Side-chain swaps in a minibinder for a pectinesterase inhibitor-like protein

The target is pectinesterase inhibitor 2-like from Malania oleifera.

Target sequence: MDTKLISILIFTITMVLATPHGGSATDDVIAQACNRAMYKDFCVALLKSDPESENADLPTLGTIALKLARSNATYIQNDIQKLLNPNSNPSLKLSLHDCAENYEEAGDHLQESVSAFGSKRYNDVLTWVSAAMGNADSCAEGFKDLKRQSPIAAMNENFNKLCSSVLAIVNVIAER

Starting binder sequence: LDEKSIEFLIKLKLKQKLRRMIRLAIYEGIEVPEEFYEFLEKMKNGKTTVEESIKKIEELEEYAKEQQ

Predicted complex (target, then binder):
């Protein structure tokens, strides 16, 4: 708005007209939830991917984010089982078995985090979600230790971004 | 996070490390003594300290070197 002195007034009027729709109220709450996210666009897309985010309040968005993280851990665990083939390279199977146990543990940690969130024990939520991120890191370490490229590296990174978004959302909720 | 939460997360990382080391040792053809499997089970049940876990990891590292 660099050369528009009158455009300050037009800009504010345009912003009001562009934002009063029902979608902008939802977008405001989602933006608030993701305000501290390291991956803001990812956090927003995550919440918008669930229809129940429509007209949700902050606590509901926290519940949704945690359940999406659990679903993602389950999805990755199932994908690892599909990759565990009797004919697979033995060192690949070694790392995939380690990752399978890690993602089972991540699912358990995220289930504990859902319980803690329902009880408003937000520090416990942060701890359990951090534990799940540690599982993803351990999975990656197993491939690194064998100097092997991970077939699930993209999913593993996506899970970490998802958990990072959950932490950011819970921190916003905890500060209110 | 408080100090107890950080200690908890460290214990999980040490458990994951010992588990990977056991699997790697088996893959390399090393027979791993039962005490390491028993210790891993104690770690799963939260019955170990950080110091005990570090020491057990160091014991397995030394054992594995002696088998090479």
């Amino acid at each position: 708005m660099d050369t528009k002195l009158i455009s300050i007034l037009i800009f504010t009027i345009t912003m009001v007209l562009a934002t009063p729709h029902g979608g902008s109220a939802t977008d405001d709450v989602i933006a608030q939830a993701c305000n501290r996210a390291m991956y803001k666009d990812f956090c927003v897309a995550l919440l918008k991917s669930d229809p129940e985010s429509e007209n949700a309040d902050l606590p509901t968005l926290g519940t949704i984010a945690l359940k999406l993280a659990r679903s993602n851990a389950t999805y990755i665990q199932n994908d690892i089982q599909k990759l565990l083939n009797p004919n697979s390279n033995p060192s690949l199977k070694l790392s995939l078995h380690d990752c399978a146990e890690n993602y089972e543990e991540a699912g358990d940690h995220l289930q504990e985090s859902v319980s803690a969130f329902g009880s408003k024990r937000y520090n416990d939520v942060l701890t359990w979600v951090s534990a799940a991120m540690g599982n993803a890191d351990s999975c990656a370490e197993g491939f690194k230790d064998l100097k092997r490229q991970s077939p699930i590296a993209a999913m593993n990174e996506n899970f970490n971004k998802l958990c990072s978004s959950v932490l950011a959302i819970v921190n916003v909720i905890a500060e209110r | 996070l408080d100090e107890k939460s950080i200690e908890f997360l460290i214990k999980l990382k040490l458990k994951q490390k010992l588990r990977r080391m056991i699997r790697l040792a088996i893959y390399e053809g090393i027979e791993v003594p039962e005490e390491f499997y028993e210790f891993l089970e104690k770690m799963k049940n939260g019955k170990t300290t950080v110091e005990e876990s570090i020491k057990k990891i160091e014991e397995l590292e030394e054992y594995a070197k002696e088998q090479q």

All structures and effects on binding described here are computed, not measured.

What does L9M, in the binder's first helix, do to the starting design? The new design is predicted to bind far more weakly, so the start remains the working design. Methionine lies against target S130 and A131 just as leucine does, and these contacts do not explain the drop. The spot may suit leucine's shape better than a longer, more flexible chain.

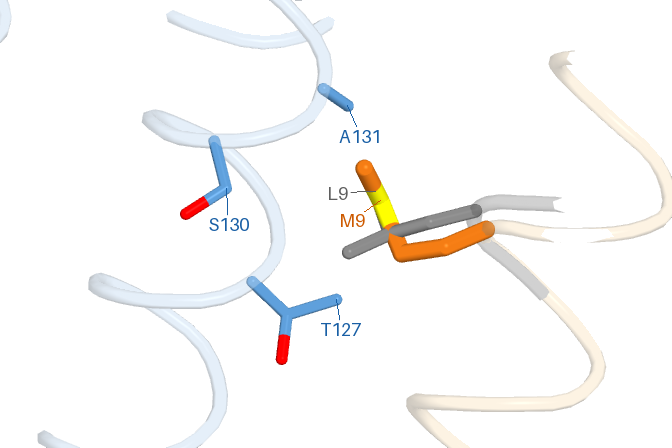
Binder swap L9M, with the old side chain in gray, the new one in orange, and target T127, S130 and A131 in blue. The close-ups each come from a single predicted structure, whose polar contacts are dashed; the text goes by what most predictions agree on, which may be fewer bonds.

How does R23K, farther along the same helix, fare? Predicted affinity is about unchanged, and the swap is not kept. Arginine touches target L94 and forms salt bridges with D98 and E101, whereas lysine only rests against D98. Those bridges appear dispensable, at least while a positive charge stays near this acidic patch.

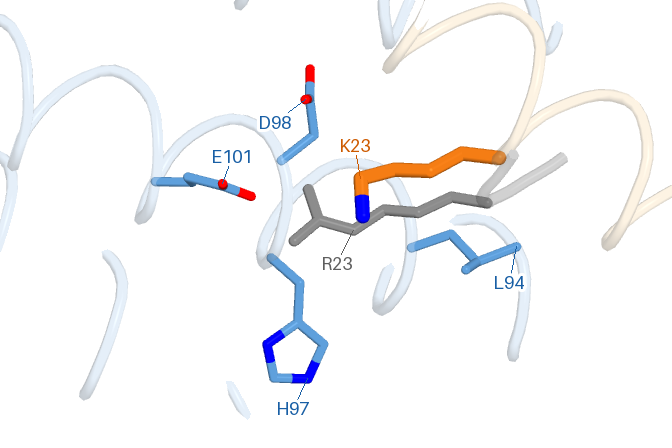
Binder swap R23K beside target L94, H97, D98 and E101.

What happens when L9I and R19H are made together? The design comes out far behind in the prediction. Isoleucine keeps the contact with target S130 but loses A131. Binder R19 forms salt bridges with target D98, E101 and E105, while the shorter, mostly neutral histidine only grazes E101. Lost charge pairing is a plausible cause, though the two swaps cannot be judged separately.

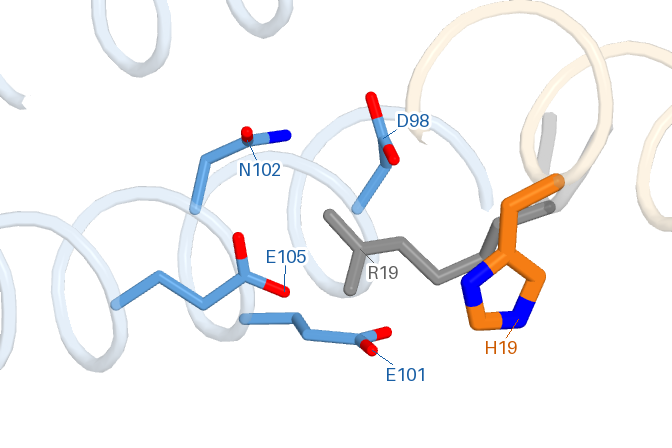
Binder swap R19H with target D98, E101, N102 and E105.

What is the effect of F8D, early in the first helix? Predicted affinity decreases sharply. The phenylalanine ring sits against target T127 and W128, but aspartate finds no lasting contact. A small charged group probably cannot replace the broad nonpolar surface that the ring offers to the tryptophan.

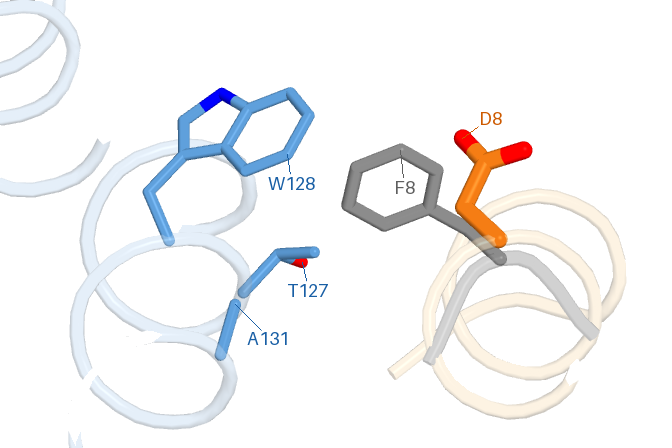
Binder swap F8D near target T127, W128 and A131.

How does a design with R20S and R23N, about a helical turn apart, compare? It is far inferior by the score. In the working design, binder R20 hydrogen-bonds to target S138, touches D98 and G142, and pairs with D145, while binder R23 pairs with target D98 and E101. The new complex cannot be modelled reliably, so its contacts are unknown. Removing two long, positive side chains from an acidic surface is the likely problem.

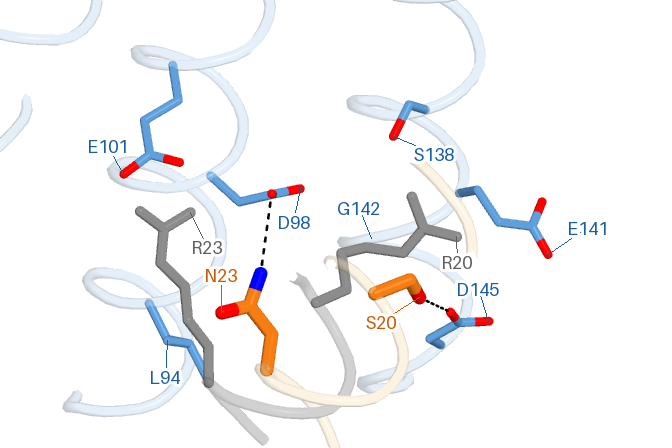
Binder swaps R20S and R23N, with target residues including D98, E101, S138 and D145.

What does L9W do? It is predicted to destabilize the complex greatly. Leucine fits against target S130 and A131, but with tryptophan the binder's placement is too uncertain to read contacts from. Those small target residues may let the helices approach closely, leaving little room for a double ring.

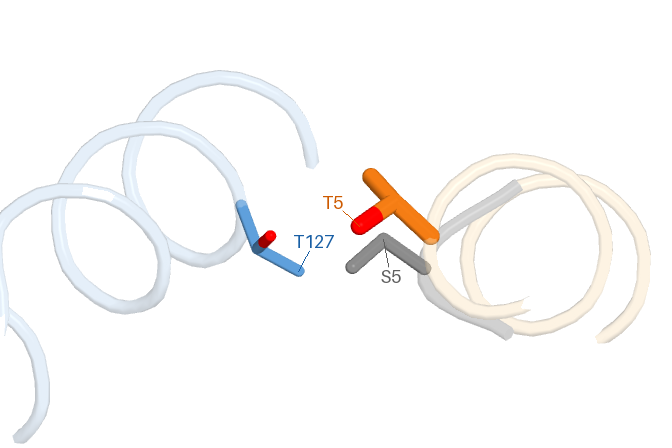
Binder swap L9W alongside target T127, S130 and A131.

Where does pairing S5F with R19N, both in the first helix, leave the design? It falls far behind in the prediction, and no dependable bound arrangement emerges. Phenylalanine lacks the hydroxyl of binder S5, a hydrogen-bond partner of target T127, and asparagine lacks the charge that pairs with target D98, E101 and E105. Either could be responsible, although this is another poor result involving the loss of binder R19.

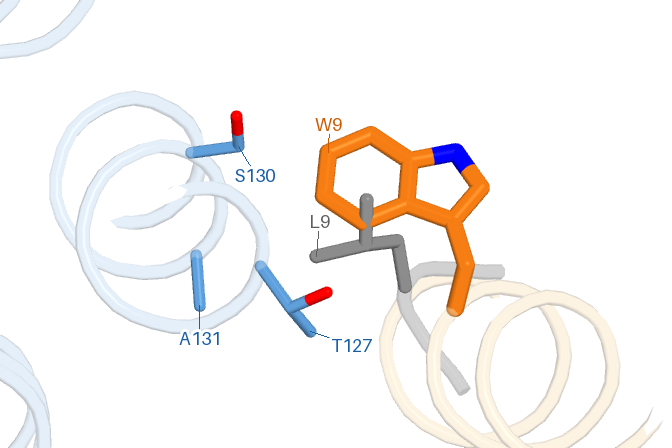
Binder swap R19N shown with target D98, E101, N102 and E105.

What follows from S5T together with L12I? Binding is predicted to be much weaker. Threonine still touches target T127 but loses serine's hydrogen bond, and isoleucine only brushes target H109 and A131, where leucine rests against A131. Both new side chains branch close to the backbone, which may fit this helix poorly, but their separate effects are unknown.

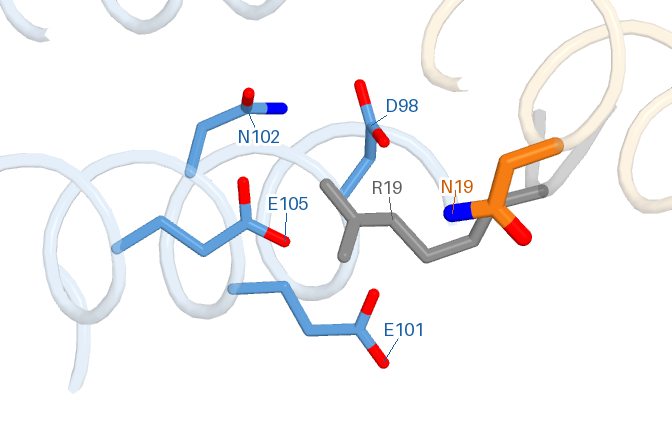
Binder swap S5T next to target T127.

How does L12Q, near the middle of the first helix, turn out? Predicted affinity increases, and this becomes the working design. Glutamine gives up leucine's contact with target A131 and makes only glancing contact with H109, so its own contacts do not explain the gain. Elsewhere, binder L9 now reaches target T127, binder R20 reaches E141 and binder R23 reaches H97, while some other contacts lapse. The helix may settle a little differently with a polar residue here.

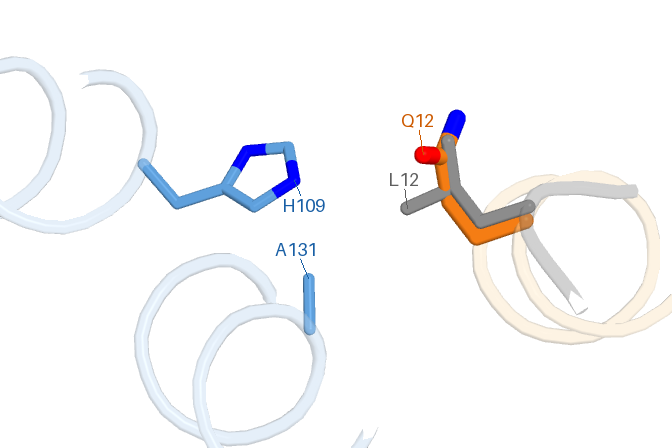
Binder swap L12Q with target H109 and A131.

With Q12 in place, what does Q16Y do one turn farther along? The design is inferior by the score and is set aside. Binder Q16 touches only target S138. Tyrosine keeps that contact, adds G134 and N135, and hydrogen-bonds to N135 and the backbone of A131. However, binder R20 loses target G142, and binder K44 loses its salt bridge to target E101. Accommodating the ring may cost more than its added contacts return.

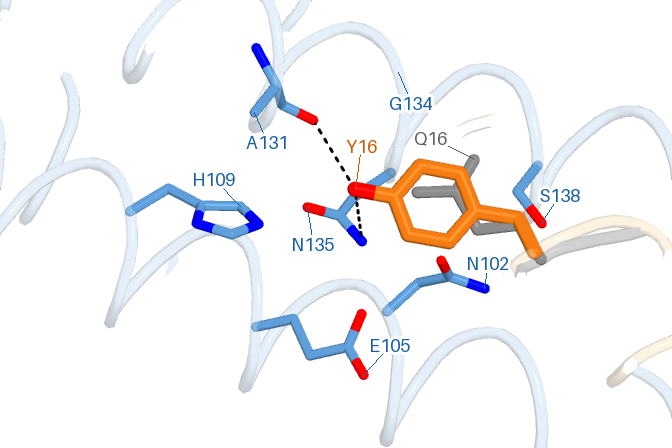
Binder swap Q16Y among target residues including A131, G134, N135 and S138.

What comes of combining Q12A and R20W? The design finishes about level in the prediction, and neither swap is carried forward. Alanine has no persistent target contact. Tryptophan loses arginine's hydrogen bond to target S138 and trades the D145 salt bridge for a hydrogen bond, while spreading over L94, S95, D98, G142, D145 and L146. Binder K13 also gains a salt bridge to target D137. The new interactions may offset the lost ones, though neither swap is tested alone.

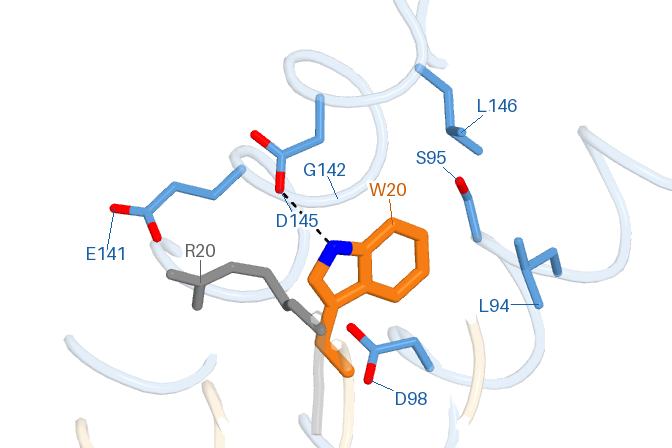
Binder swap R20W with target residues including L94, D98, G142, D145 and L146.

How does S5G, near the start of the first helix, compare with the working design? Predicted binding stays about the same, and serine is retained. Glycine loses the hydrogen bond to target T127 and scarcely meets that residue, while binder F8 and Q12 gain contacts with target H109. The bond seems nonessential here, which suggests that its loss alone may not explain the earlier result for S5T with L12I.

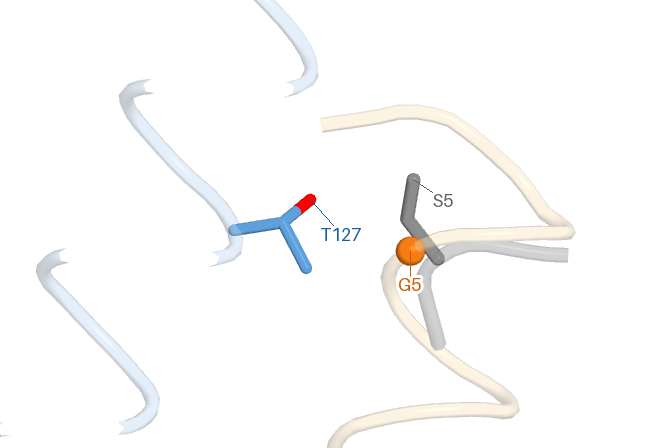
Binder swap S5G beside target T127.

What happens with L1E, in the binder's opening loop, plus Q16E? The pair is predicted to destabilize the complex severely. Leucine only skims target N123, L126 and T127, and the glutamate replacing it holds no contact. Binder E16 still touches target S138 and gains a hydrogen bond to N135, but its negative charge lies close to target E105. Repulsion is a reasonable explanation, although L1E may contribute.

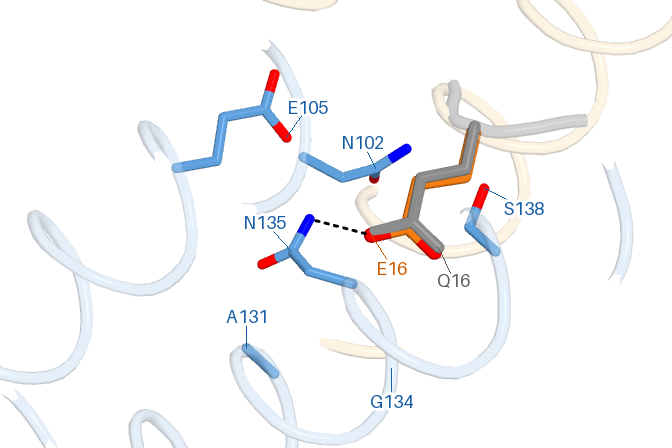
Binder swap Q16E near target residues including E105, N135 and S138.

How do K15R in the first helix and K44R in the second fare together? The design is predicted to bind more weakly, so both lysines stay. Binder R15 preserves the salt bridge to target E105, but binder R44 loses the one lysine makes with target E101. That loss may account for the decline, though it is not isolated. Keeping a charge does not guarantee keeping its partner.

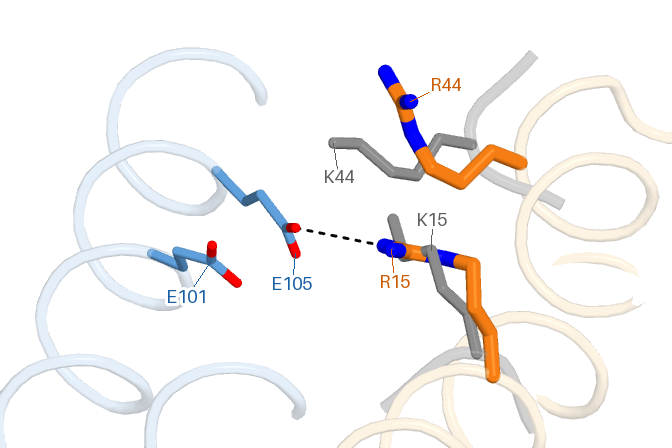
Binder swaps K15R and K44R with target E101 and E105.

What is the result of the neighboring swaps K15Y and Q16L? The design is predicted to bind more tightly and becomes the working design. Tyrosine gives up the salt bridge to target E105 without finding a steady contact, and leucine lies against target S138 as glutamine does. Meanwhile, binder Q12 comes to rest on target A131 and hydrogen-bonds to its backbone, and binder L1 regains target L126. Leucine's preference for helices may help seat this stretch, but neither swap can be credited alone.

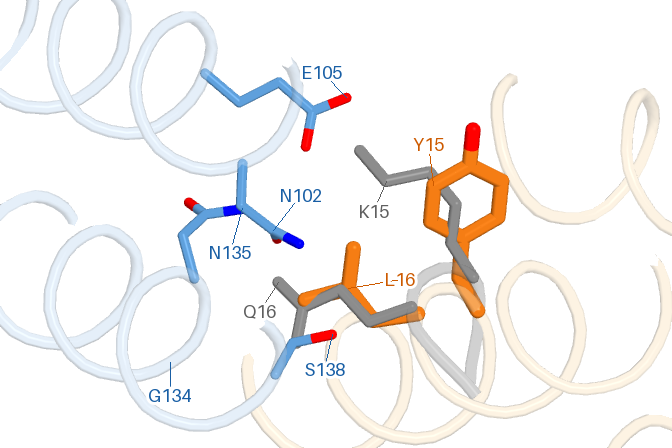
Binder swaps K15Y and Q16L with target N102, E105, G134, N135 and S138.

On this working design, what do S5G and M21L do? Predicted affinity hardly moves, and the swaps are not adopted. Glycine again loses the hydrogen bond to target T127, consistent with that bond being optional. At binder position 21, in the first helix, neither methionine nor leucine keeps in contact with the target.

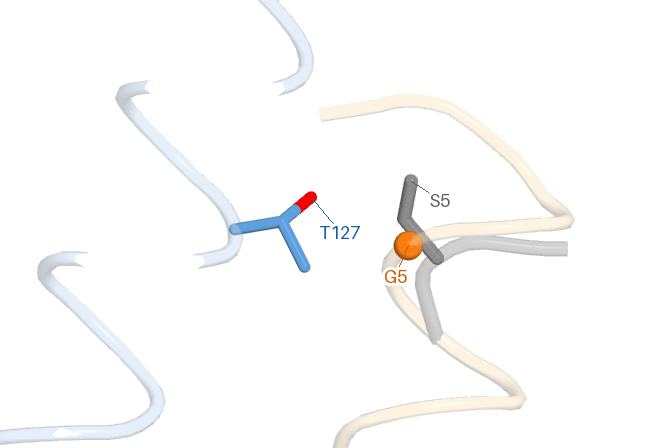
Binder swap S5G shown with target T127.

The best design overall carries L12Q, K15Y and Q16L. It comes out far ahead of the start in the prediction, and its interface is modelled with confidence.

Final binder sequence: LDEKSIEFLIKQKLYLKLRRMIRLAIYEGIEVPEEFYEFLEKMKNGKTTVEESIKKIEELEEYAKEQQ

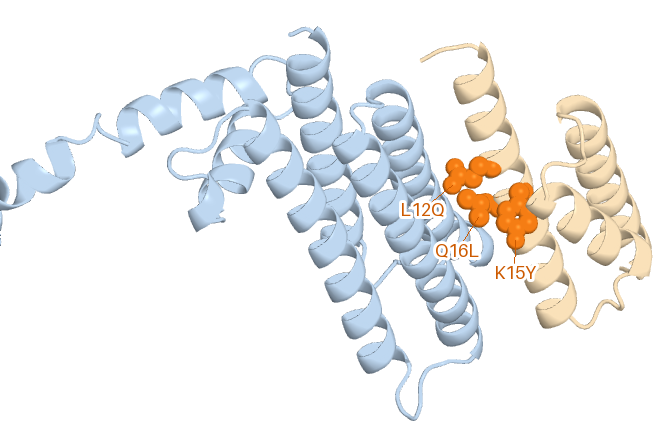
The whole final complex, with the target in pale blue, the binder in pale orange and the side chains changed by L12Q, K15Y and Q16L as orange spheres.

For this target, the predictions favor a binder helix with closely fitted nonpolar side chains early on and positive ones farther along. Binder F8 supplies an aromatic ring for target T127 and W128, and binder position 9 favors leucine against target S130 and A131. Binder position 19 appears best left as arginine, paired with target E101 and E105, though it is only ever changed alongside another residue. Binder R20 and R23 pair with target D145, D98 and E101. Designs with tryptophan at 20 or lysine at 23 hold level, but making both short and neutral is strongly disfavored. Binder L24 and Y27, both untested, cover the target's patch around P90, L94 and L146.

In the middle of the binder helix, the predictions favor glutamine over leucine at 12, where it ends up hydrogen-bonded to target A131 and N135, and leucine at 16 together with tyrosine at 15. Binder position 5 accepts a small residue, either serine or glycine. The predictions argue against aspartate at 8, methionine or tryptophan at 9, tyrosine at 16, and probably a negative charge close to target E105.